The target is a carrier domain-containing protein from Candidatus Anaerobiospirillum pullistercoris, possibly just one domain of it, and the binder is a nanobody.

Target sequence: MVTANDALALLQQIGRSDITITDQSLMSEGKLNSIDIMDLVGAIESKYNCIIDAELIDVECFESCDAIAKFIDKVLA

Starting design: EVQLVESGGGLVQAGGSLRLSCVASGIGYNMLFMAWYRQPPGNERDWVATILIFDTEYADSVKGRFTVSRDNAKNTLYLQMNSLEPEDTATYYCWDHIRNIWGQGTLVTVSS

Here is the predicted structure of the unmutated complex.
């Protein structure tokens, strides 16, 4: 089971150490842009050796560390 | 291994339209972060359009005439080219940004 801390580590890996585990509305407030999402998807696929099913993706998947963790759990289910 | 194969190129009259396709071979592939490039005869490869998860962007020279789209169920990237001009003559390539894979290209020739 992927945790919010696991998601935070991925964000730090792509250079976003300014994001905290309590931050919300990351996409809605523009804290994450399309390049960040590209880097994050690449990091997820690399770390978990998976290919993300595009059908699982929407904007809500990336709104917080908790949302990202839940999204990864869905990808790996 | 995954290969990208472009198709749909050909000879078309100025003002005409073509739709290019880029199909990924293999199972378990997605086209989340893709681009189209083109190489005019005797010139360097130029960026045409990019499609990301939530955004598309276009080179100024093709804005309003070209449309990039994706069908995730078919693992297919499209480039709809309208109002073609002789200056659009080039070999068109698709590119996967995450995996750094290029297709082999499809030739488009626009005659005046």
């Amino acid at each position: 089971m992927v945790t919010a801390n696991d998601a935070l580590a991925l964000l730090q890996q792509i250079g976003r150490s300014d994001i905290t585990i309590t931050d919300q509305s990351l996409m809605s407030e523009g804290k994450l842009n399309s390049i960040d999402i590209m880097d994050l998807v690449g990091a997820i696929e690399s770390k978990y050796n998976c290919i993300i099913d595009a059908e699982l993706i929407d904007v809500e998947c990336f709104e917080s560390c908790d949302a990202i963790a839940k999204f990864i759990d869905k990808v790996l289910a | 291994e995954v290969q990208l194969v472009e198709s749909g190129g050909g000879l078309v009259q100025a003002g005409g339209s073509l739709r290019l396709s880029c199909v990924a071979s293999g199972i378990g592939y997605n086209m989340l972060f893709m681009a189209w490039y083109r190489q005019p005869p005797g010139n360097e490869r130029d960026w045409v359009a990019t499609i990301l998860i939530f955004d598309t962007e276009y080179a100024d020279s093709v804005k309003g005439r070209f449309t990039v789209s994706r069908d995730n169920a078919k693992n297919t990237l499209y480039l709809q080219m309208n109002s073609l001009e002789p200056e659009d003559t080039a070999t068109y390539y698709c590119w996967d940004h995450i995996r750094n894979i290029w297709g082999q290209g499809t030739l488009v020739t626009v005659s005046s």

All structures and binding outcomes here are computed predictions, with no affinity measurements behind them. Numbering runs sequentially along each chain and follows no antibody scheme.

The starting design covers a largely hydrophobic patch. In CDR1, L32 rests on target A54 and I57, F33 lies across target I37, M38 and V41, and N30 hydrogen-bonds to target E45 and the backbone of target I52. In CDR2, I53 meets target I57, F54 nestles among target M27, I57, D58, V59 and F62, and D55 hydrogen-bonds to target S34. From CDR3, H97 touches target M38, I98 touches target G42, and R99 forms a salt bridge with target E45. Framework N72 reaches target A54.

Each variant changes the binder and is compared with the best design so far. Only improvements are carried forward.

F33I and I53V come first, written F33->I + I53->V, and give a large predicted loss. The model cannot place this variant reliably. Both side chains shrink, which may leave target I37, M38, V41 and I57 poorly covered.

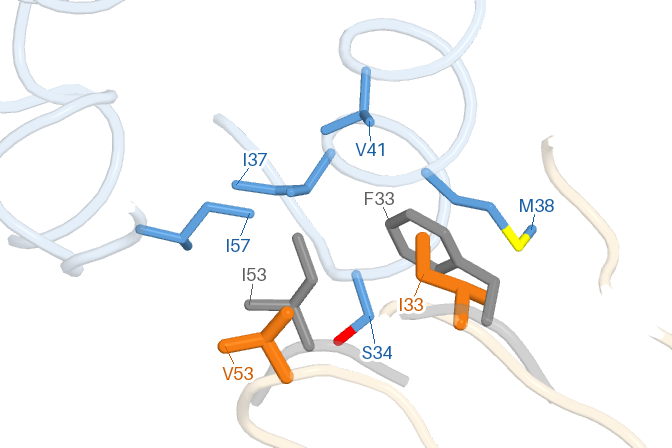
F33->I + I53->V near target I37, M38, V41 and I57, with old side chains gray, new ones orange and target residues blue. Dashes in these pictures mark polar contacts in a single prediction; the discussion ignores those that don't recur across predictions.

With F33->Q + I98->L, predicted binding is essentially unchanged. Glutamine keeps only target M38, and leucine just grazes target G42 and E45. However, binder I53 now reaches target I37 and V41, and binder F54 reaches I37, so neighbors appear to cover for the missing ring.

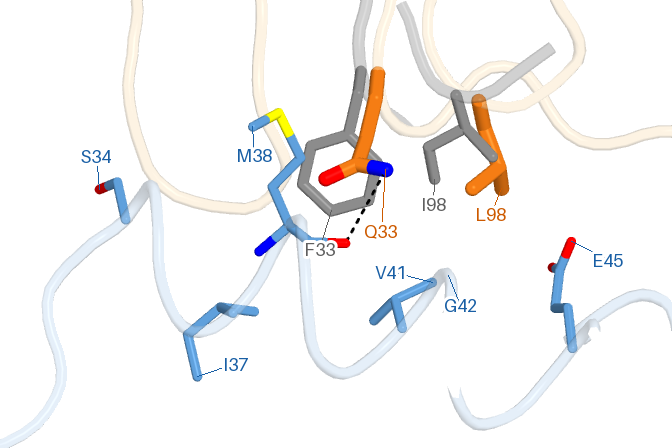
F33->Q + I98->L with target I37, M38, V41, G42 and E45.

L52->P + R99->L is expected to reduce affinity sharply, and no reliable complex emerges. Leucine cannot replace the salt bridge to target E45. Binder L52 only skims target S34 and I35, but proline could distort CDR2, so either change may be responsible.

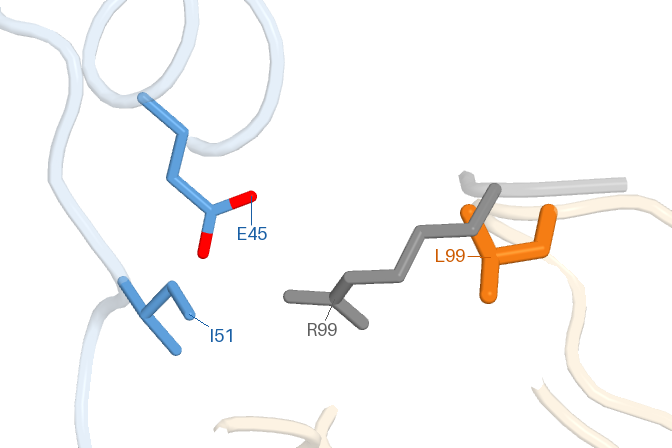
R99->L beside target E45 and I51.

I53->V alone leaves predicted binding about the same. Valine is one carbon smaller but still reaches target I57, preserving this position's contact.

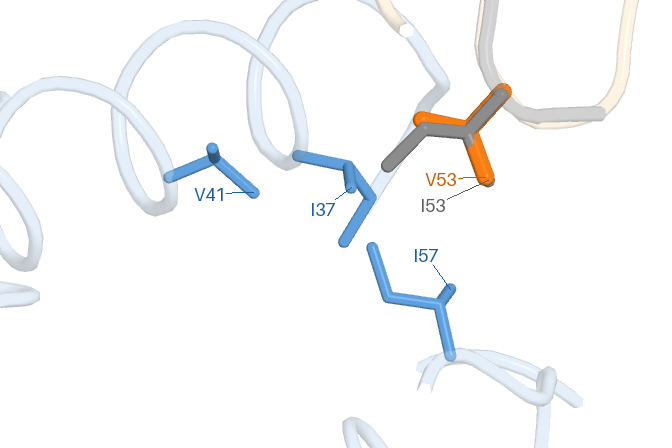
I53->V with target I37, V41 and I57.

G28->S + L52->V brings a predicted loss and an uncertain pose. The original residues make only glancing contacts, G28 with target I51 and L52 with target S34 and I35, which do little to explain the result.

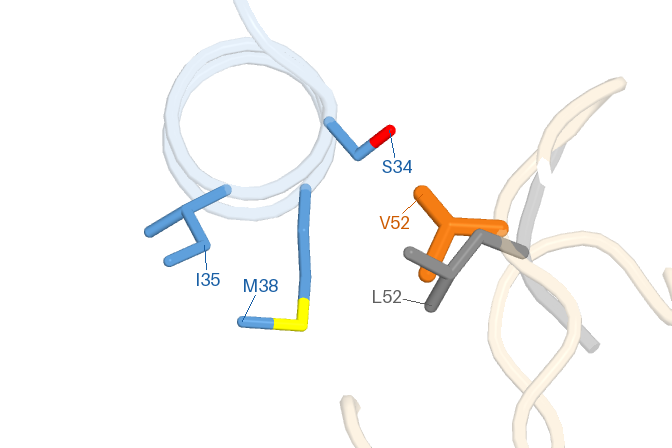
L52->V beside target S34, I35 and M38.

N30->S + F33->I is expected to enhance affinity greatly. Serine trades asparagine's hydrogen bonds for one to the backbone of target A54, while isoleucine keeps only target M38. Binder L32 shifts from target I57 to V41, binder I53 gains target I37 and V41, and the D55 hydrogen bond and N72 contact disappear. The smaller pair seems to let the loops resettle, though neither change can be credited alone. Both are carried forward.

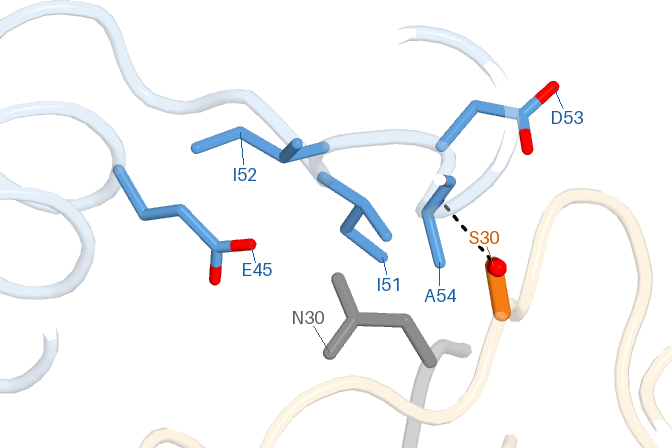
N30->S with target E45, I51, I52, D53 and A54.

For L52->I + F54->V, predicted binding is greatly reduced, with no dependable pose. Binder L52 rests on target M38 in the best design so far, and isoleucine alters its shape. Valine is probably too small to span target M27, I57, D58, V59 and F62 as the ring does.

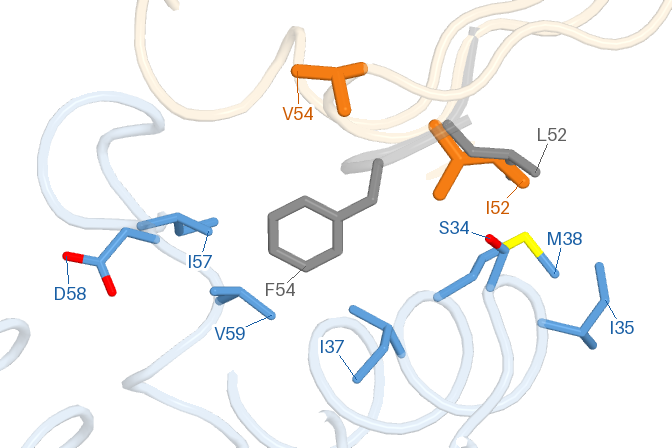
L52->I + F54->V laid onto the earlier pose, near target M38, I57, D58 and V59.

I53->V, tried on the updated design, gives a large predicted loss. The binding mode becomes uncertain. Binder I53 now covers target I37 and V41 as well as I57, so trimming it plausibly costs more than before. A change's effect depends on its neighbors.

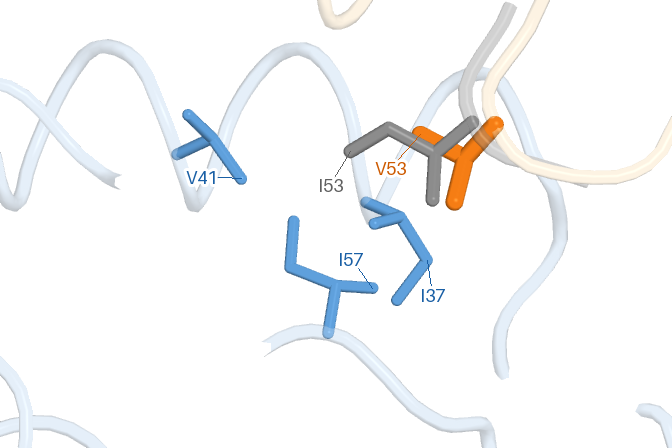
I53->V facing target I37, V41 and I57.

I53->F + H97->P is expected to reduce affinity severely, and the model finds no convincing arrangement. Phenylalanine may crowd target I37, V41 and I57, while proline replaces the histidine touching target M38 and constrains the CDR3 backbone.

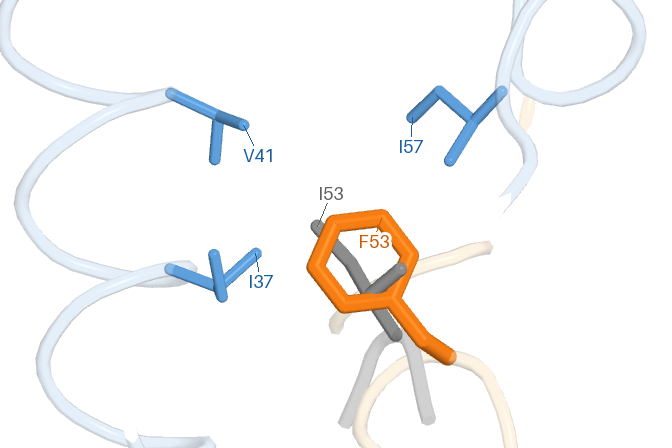
I53->F laid onto the earlier pose, with target I37, V41 and I57.

Under I98->V + R99->E, predicted binding is steeply reduced and placement is unreliable. Valine offers less surface to target M38 and G42. Glutamate puts a negative charge where arginine pairs with target E45, probably turning attraction into repulsion.

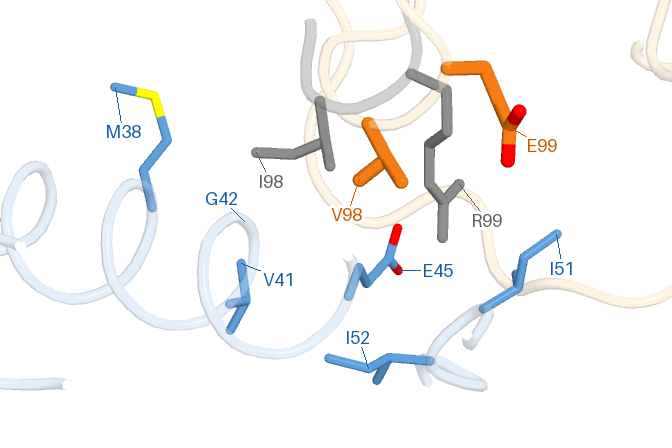
I98->V + R99->E laid onto the earlier pose, near target M38, G42 and E45.

H97->L yields a predicted gain. Both residues touch target M38, so the difference may lie in chemistry: a nonpolar leucine suits methionine and is easier to bury than a polar histidine. L97 joins the best design so far.

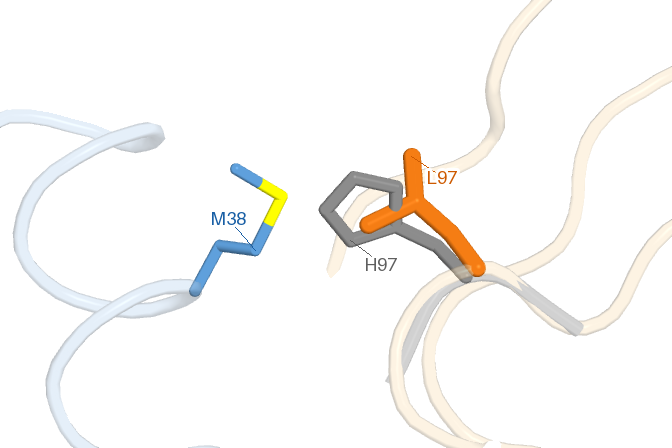
H97->L beside target M38.

G28->L + L32->Y leads to a large predicted loss, without a trustworthy pose. Both changes add bulk. Tyrosine may not fit where binder L32 sits among target V41, I52 and A54, and replacing glycine near target I51 could strain CDR1.

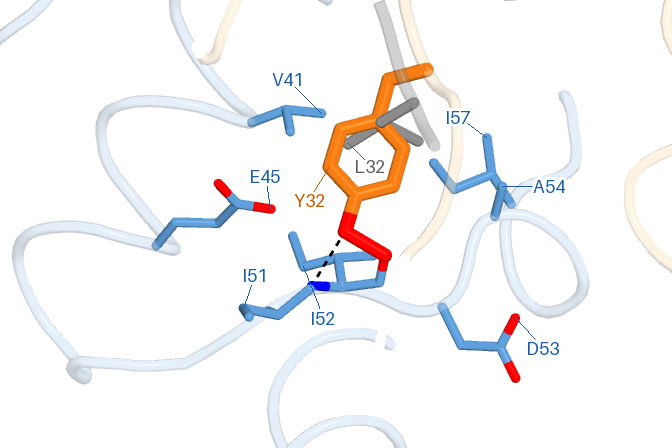
L32->Y among target V41, I52, A54 and I57.

D55->G is expected to reduce affinity. Aspartate only brushes target S34 at this stage, and glycine makes no consistent contact. Binder F54 gains a backbone hydrogen bond to S34 but loses target I57, suggesting that a more flexible loop lets the ring slip.

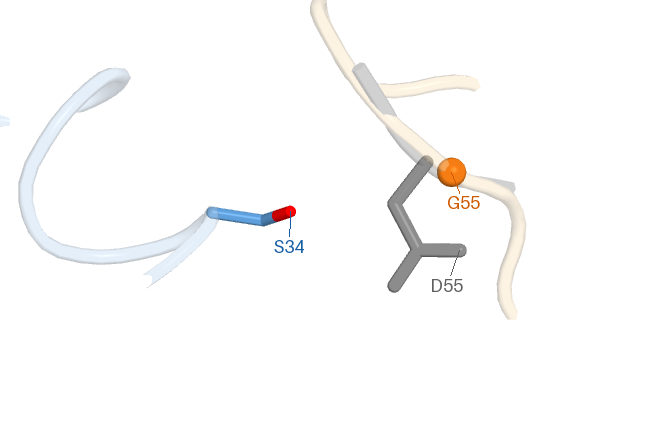
D55->G beside target S34.

With I33->F + I53->P, predicted binding is much reduced. The restored ring regains target I37 and V41, but proline loses both and scarcely reaches target I57. Binder L32 moves from target V41 to I57, and binder I98 picks up target M38. These new contacts apparently cannot offset the disruption.

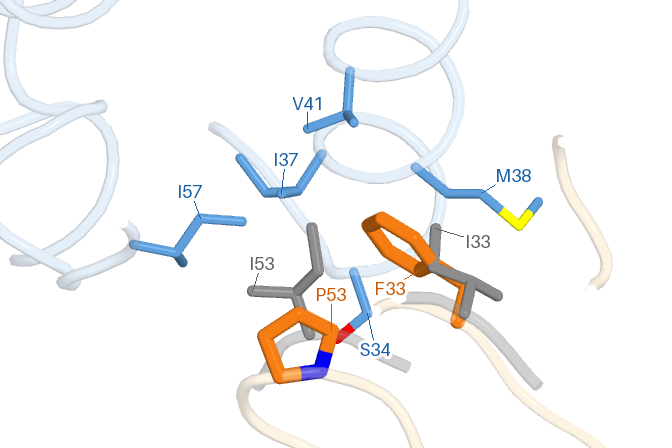
I33->F + I53->P with target I37, M38, V41 and I57.

F54->Y results in a predicted loss. Tyrosine retains target M27, I37 and F62 but gives up I57, D58 and V59. Its hydroxyl probably fits poorly in this mostly nonpolar pocket and displaces the ring.

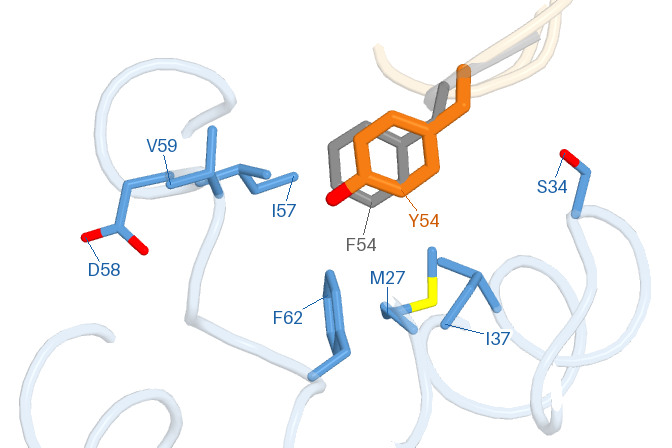
F54->Y among target M27, I37, I57, D58, V59 and F62.

S30->T + I53->D is expected to reduce affinity substantially, leaving the pose unresolved. Aspartate would bury a charge against target I37, V41 and I57. Threonine retains a hydroxyl, but its methyl may hinder the hydrogen bond to the backbone of target A54.

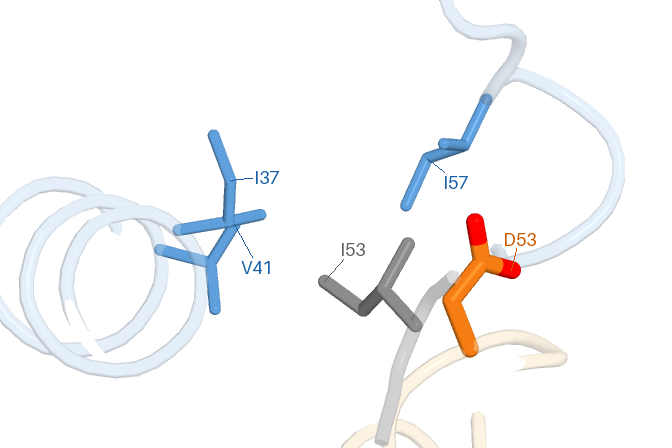
I53->D laid onto the earlier pose, facing target I37, V41 and I57.

For L52->Y + I53->V, predicted binding is improved. Tyrosine leaves target M38 to lie against S34 and I35, while valine keeps target I37 and I57 but loses V41. Binder L32 regains target I57, and binder D55 again hydrogen-bonds to target S34. Valine never helped alone, so the ring may drive the gain, but tyrosine is not tested separately. Both changes are kept.

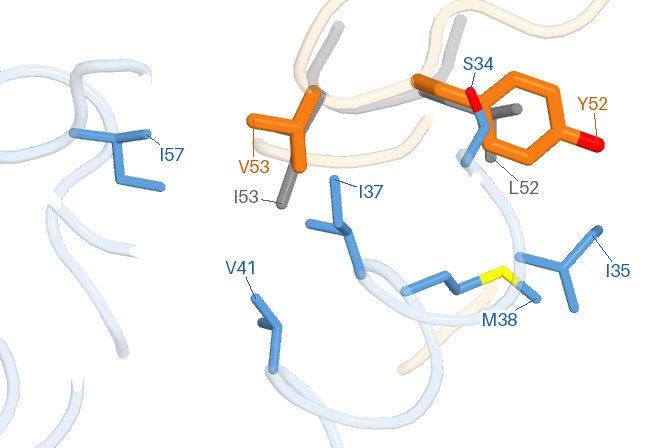
L52->Y + I53->V with target S34, I35, I37, M38, V41 and I57.

S30->I + D55->T produces a large predicted loss, and the complex cannot be modelled with confidence. Isoleucine puts a bulkier, nonpolar group where serine touches target D53 and bonds to the backbone of target A54. Threonine may not reproduce aspartate's bond to target S34.

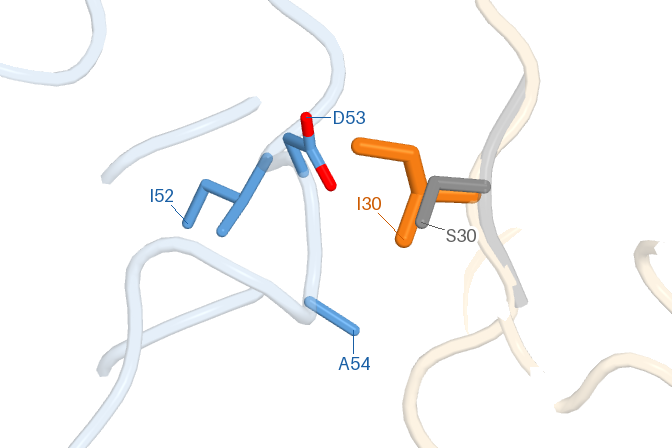
S30->I laid onto the earlier pose, near target I52, D53 and A54.

Y29->H is expected to reduce affinity. Tyrosine only grazes target I51, and histidine has no stable contact. Yet binder S30 loses target D53, binder L32 loses target V41, and binder R99 loses target I51, so the tyrosine may help position its neighbors.

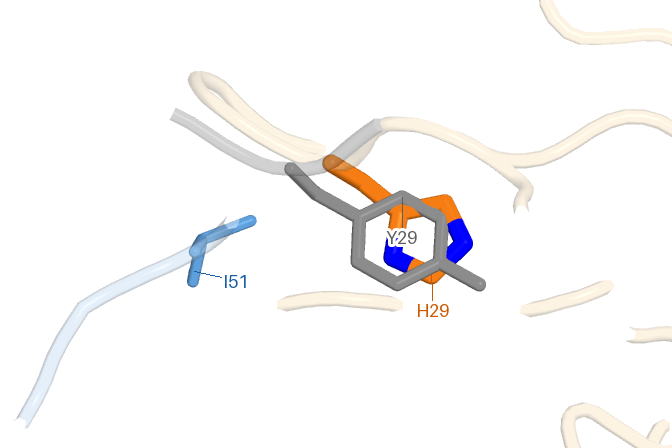
Y29->H beside target I51.

The best design overall carries N30->S + F33->I + L52->Y + I53->V + H97->L. It has a confidently modelled interface and a large predicted gain over the start.

Final design: EVQLVESGGGLVQAGGSLRLSCVASGIGYSMLIMAWYRQPPGNERDWVATIYVFDTEYADSVKGRFTVSRDNAKNTLYLQMNSLEPEDTATYYCWDLIRNIWGQGTLVTVSS

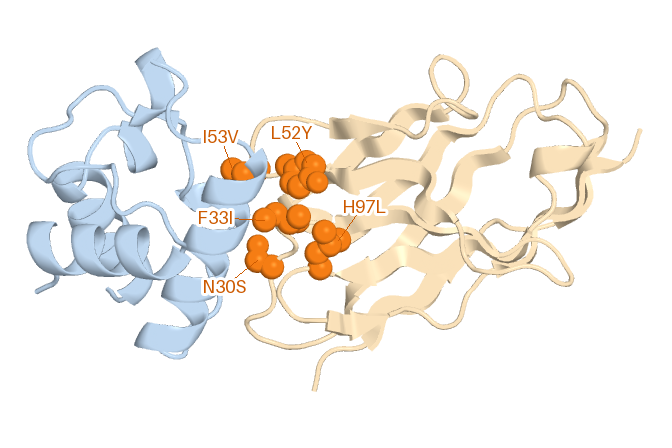
The final complex, with the target pale blue, the binder pale orange and side chains that differ from the start as orange spheres.

The predictions favor a closely fitted hydrophobic center. Binder position 54 does best with phenylalanine, set among target M27, I37, I57, D58, V59 and F62. Aliphatic side chains at binder positions 32, 33, 53 and 98 cover target I37, M38, V41 and I57, with the preferred sizes depending on one another. Leucine is favored over histidine at binder 97, although its contact with target M38 is not evident in the final model. Tyrosine at binder 52, paired with valine at 53, covers target S34 and I35.

Around that center, the predictions favor a small serine at binder 30 for the backbone of target A54, aspartate at 55 for target S34, and arginine at 99 for target E45, with Y29 retained in support. They disfavor a hydroxyl on the ring at binder 54 and glycine at 55. On the weaker evidence of paired changes, they also argue against proline in these loops, extra bulk at binder 28, 30 or 32, a charge at 53, and an acidic residue facing target E45.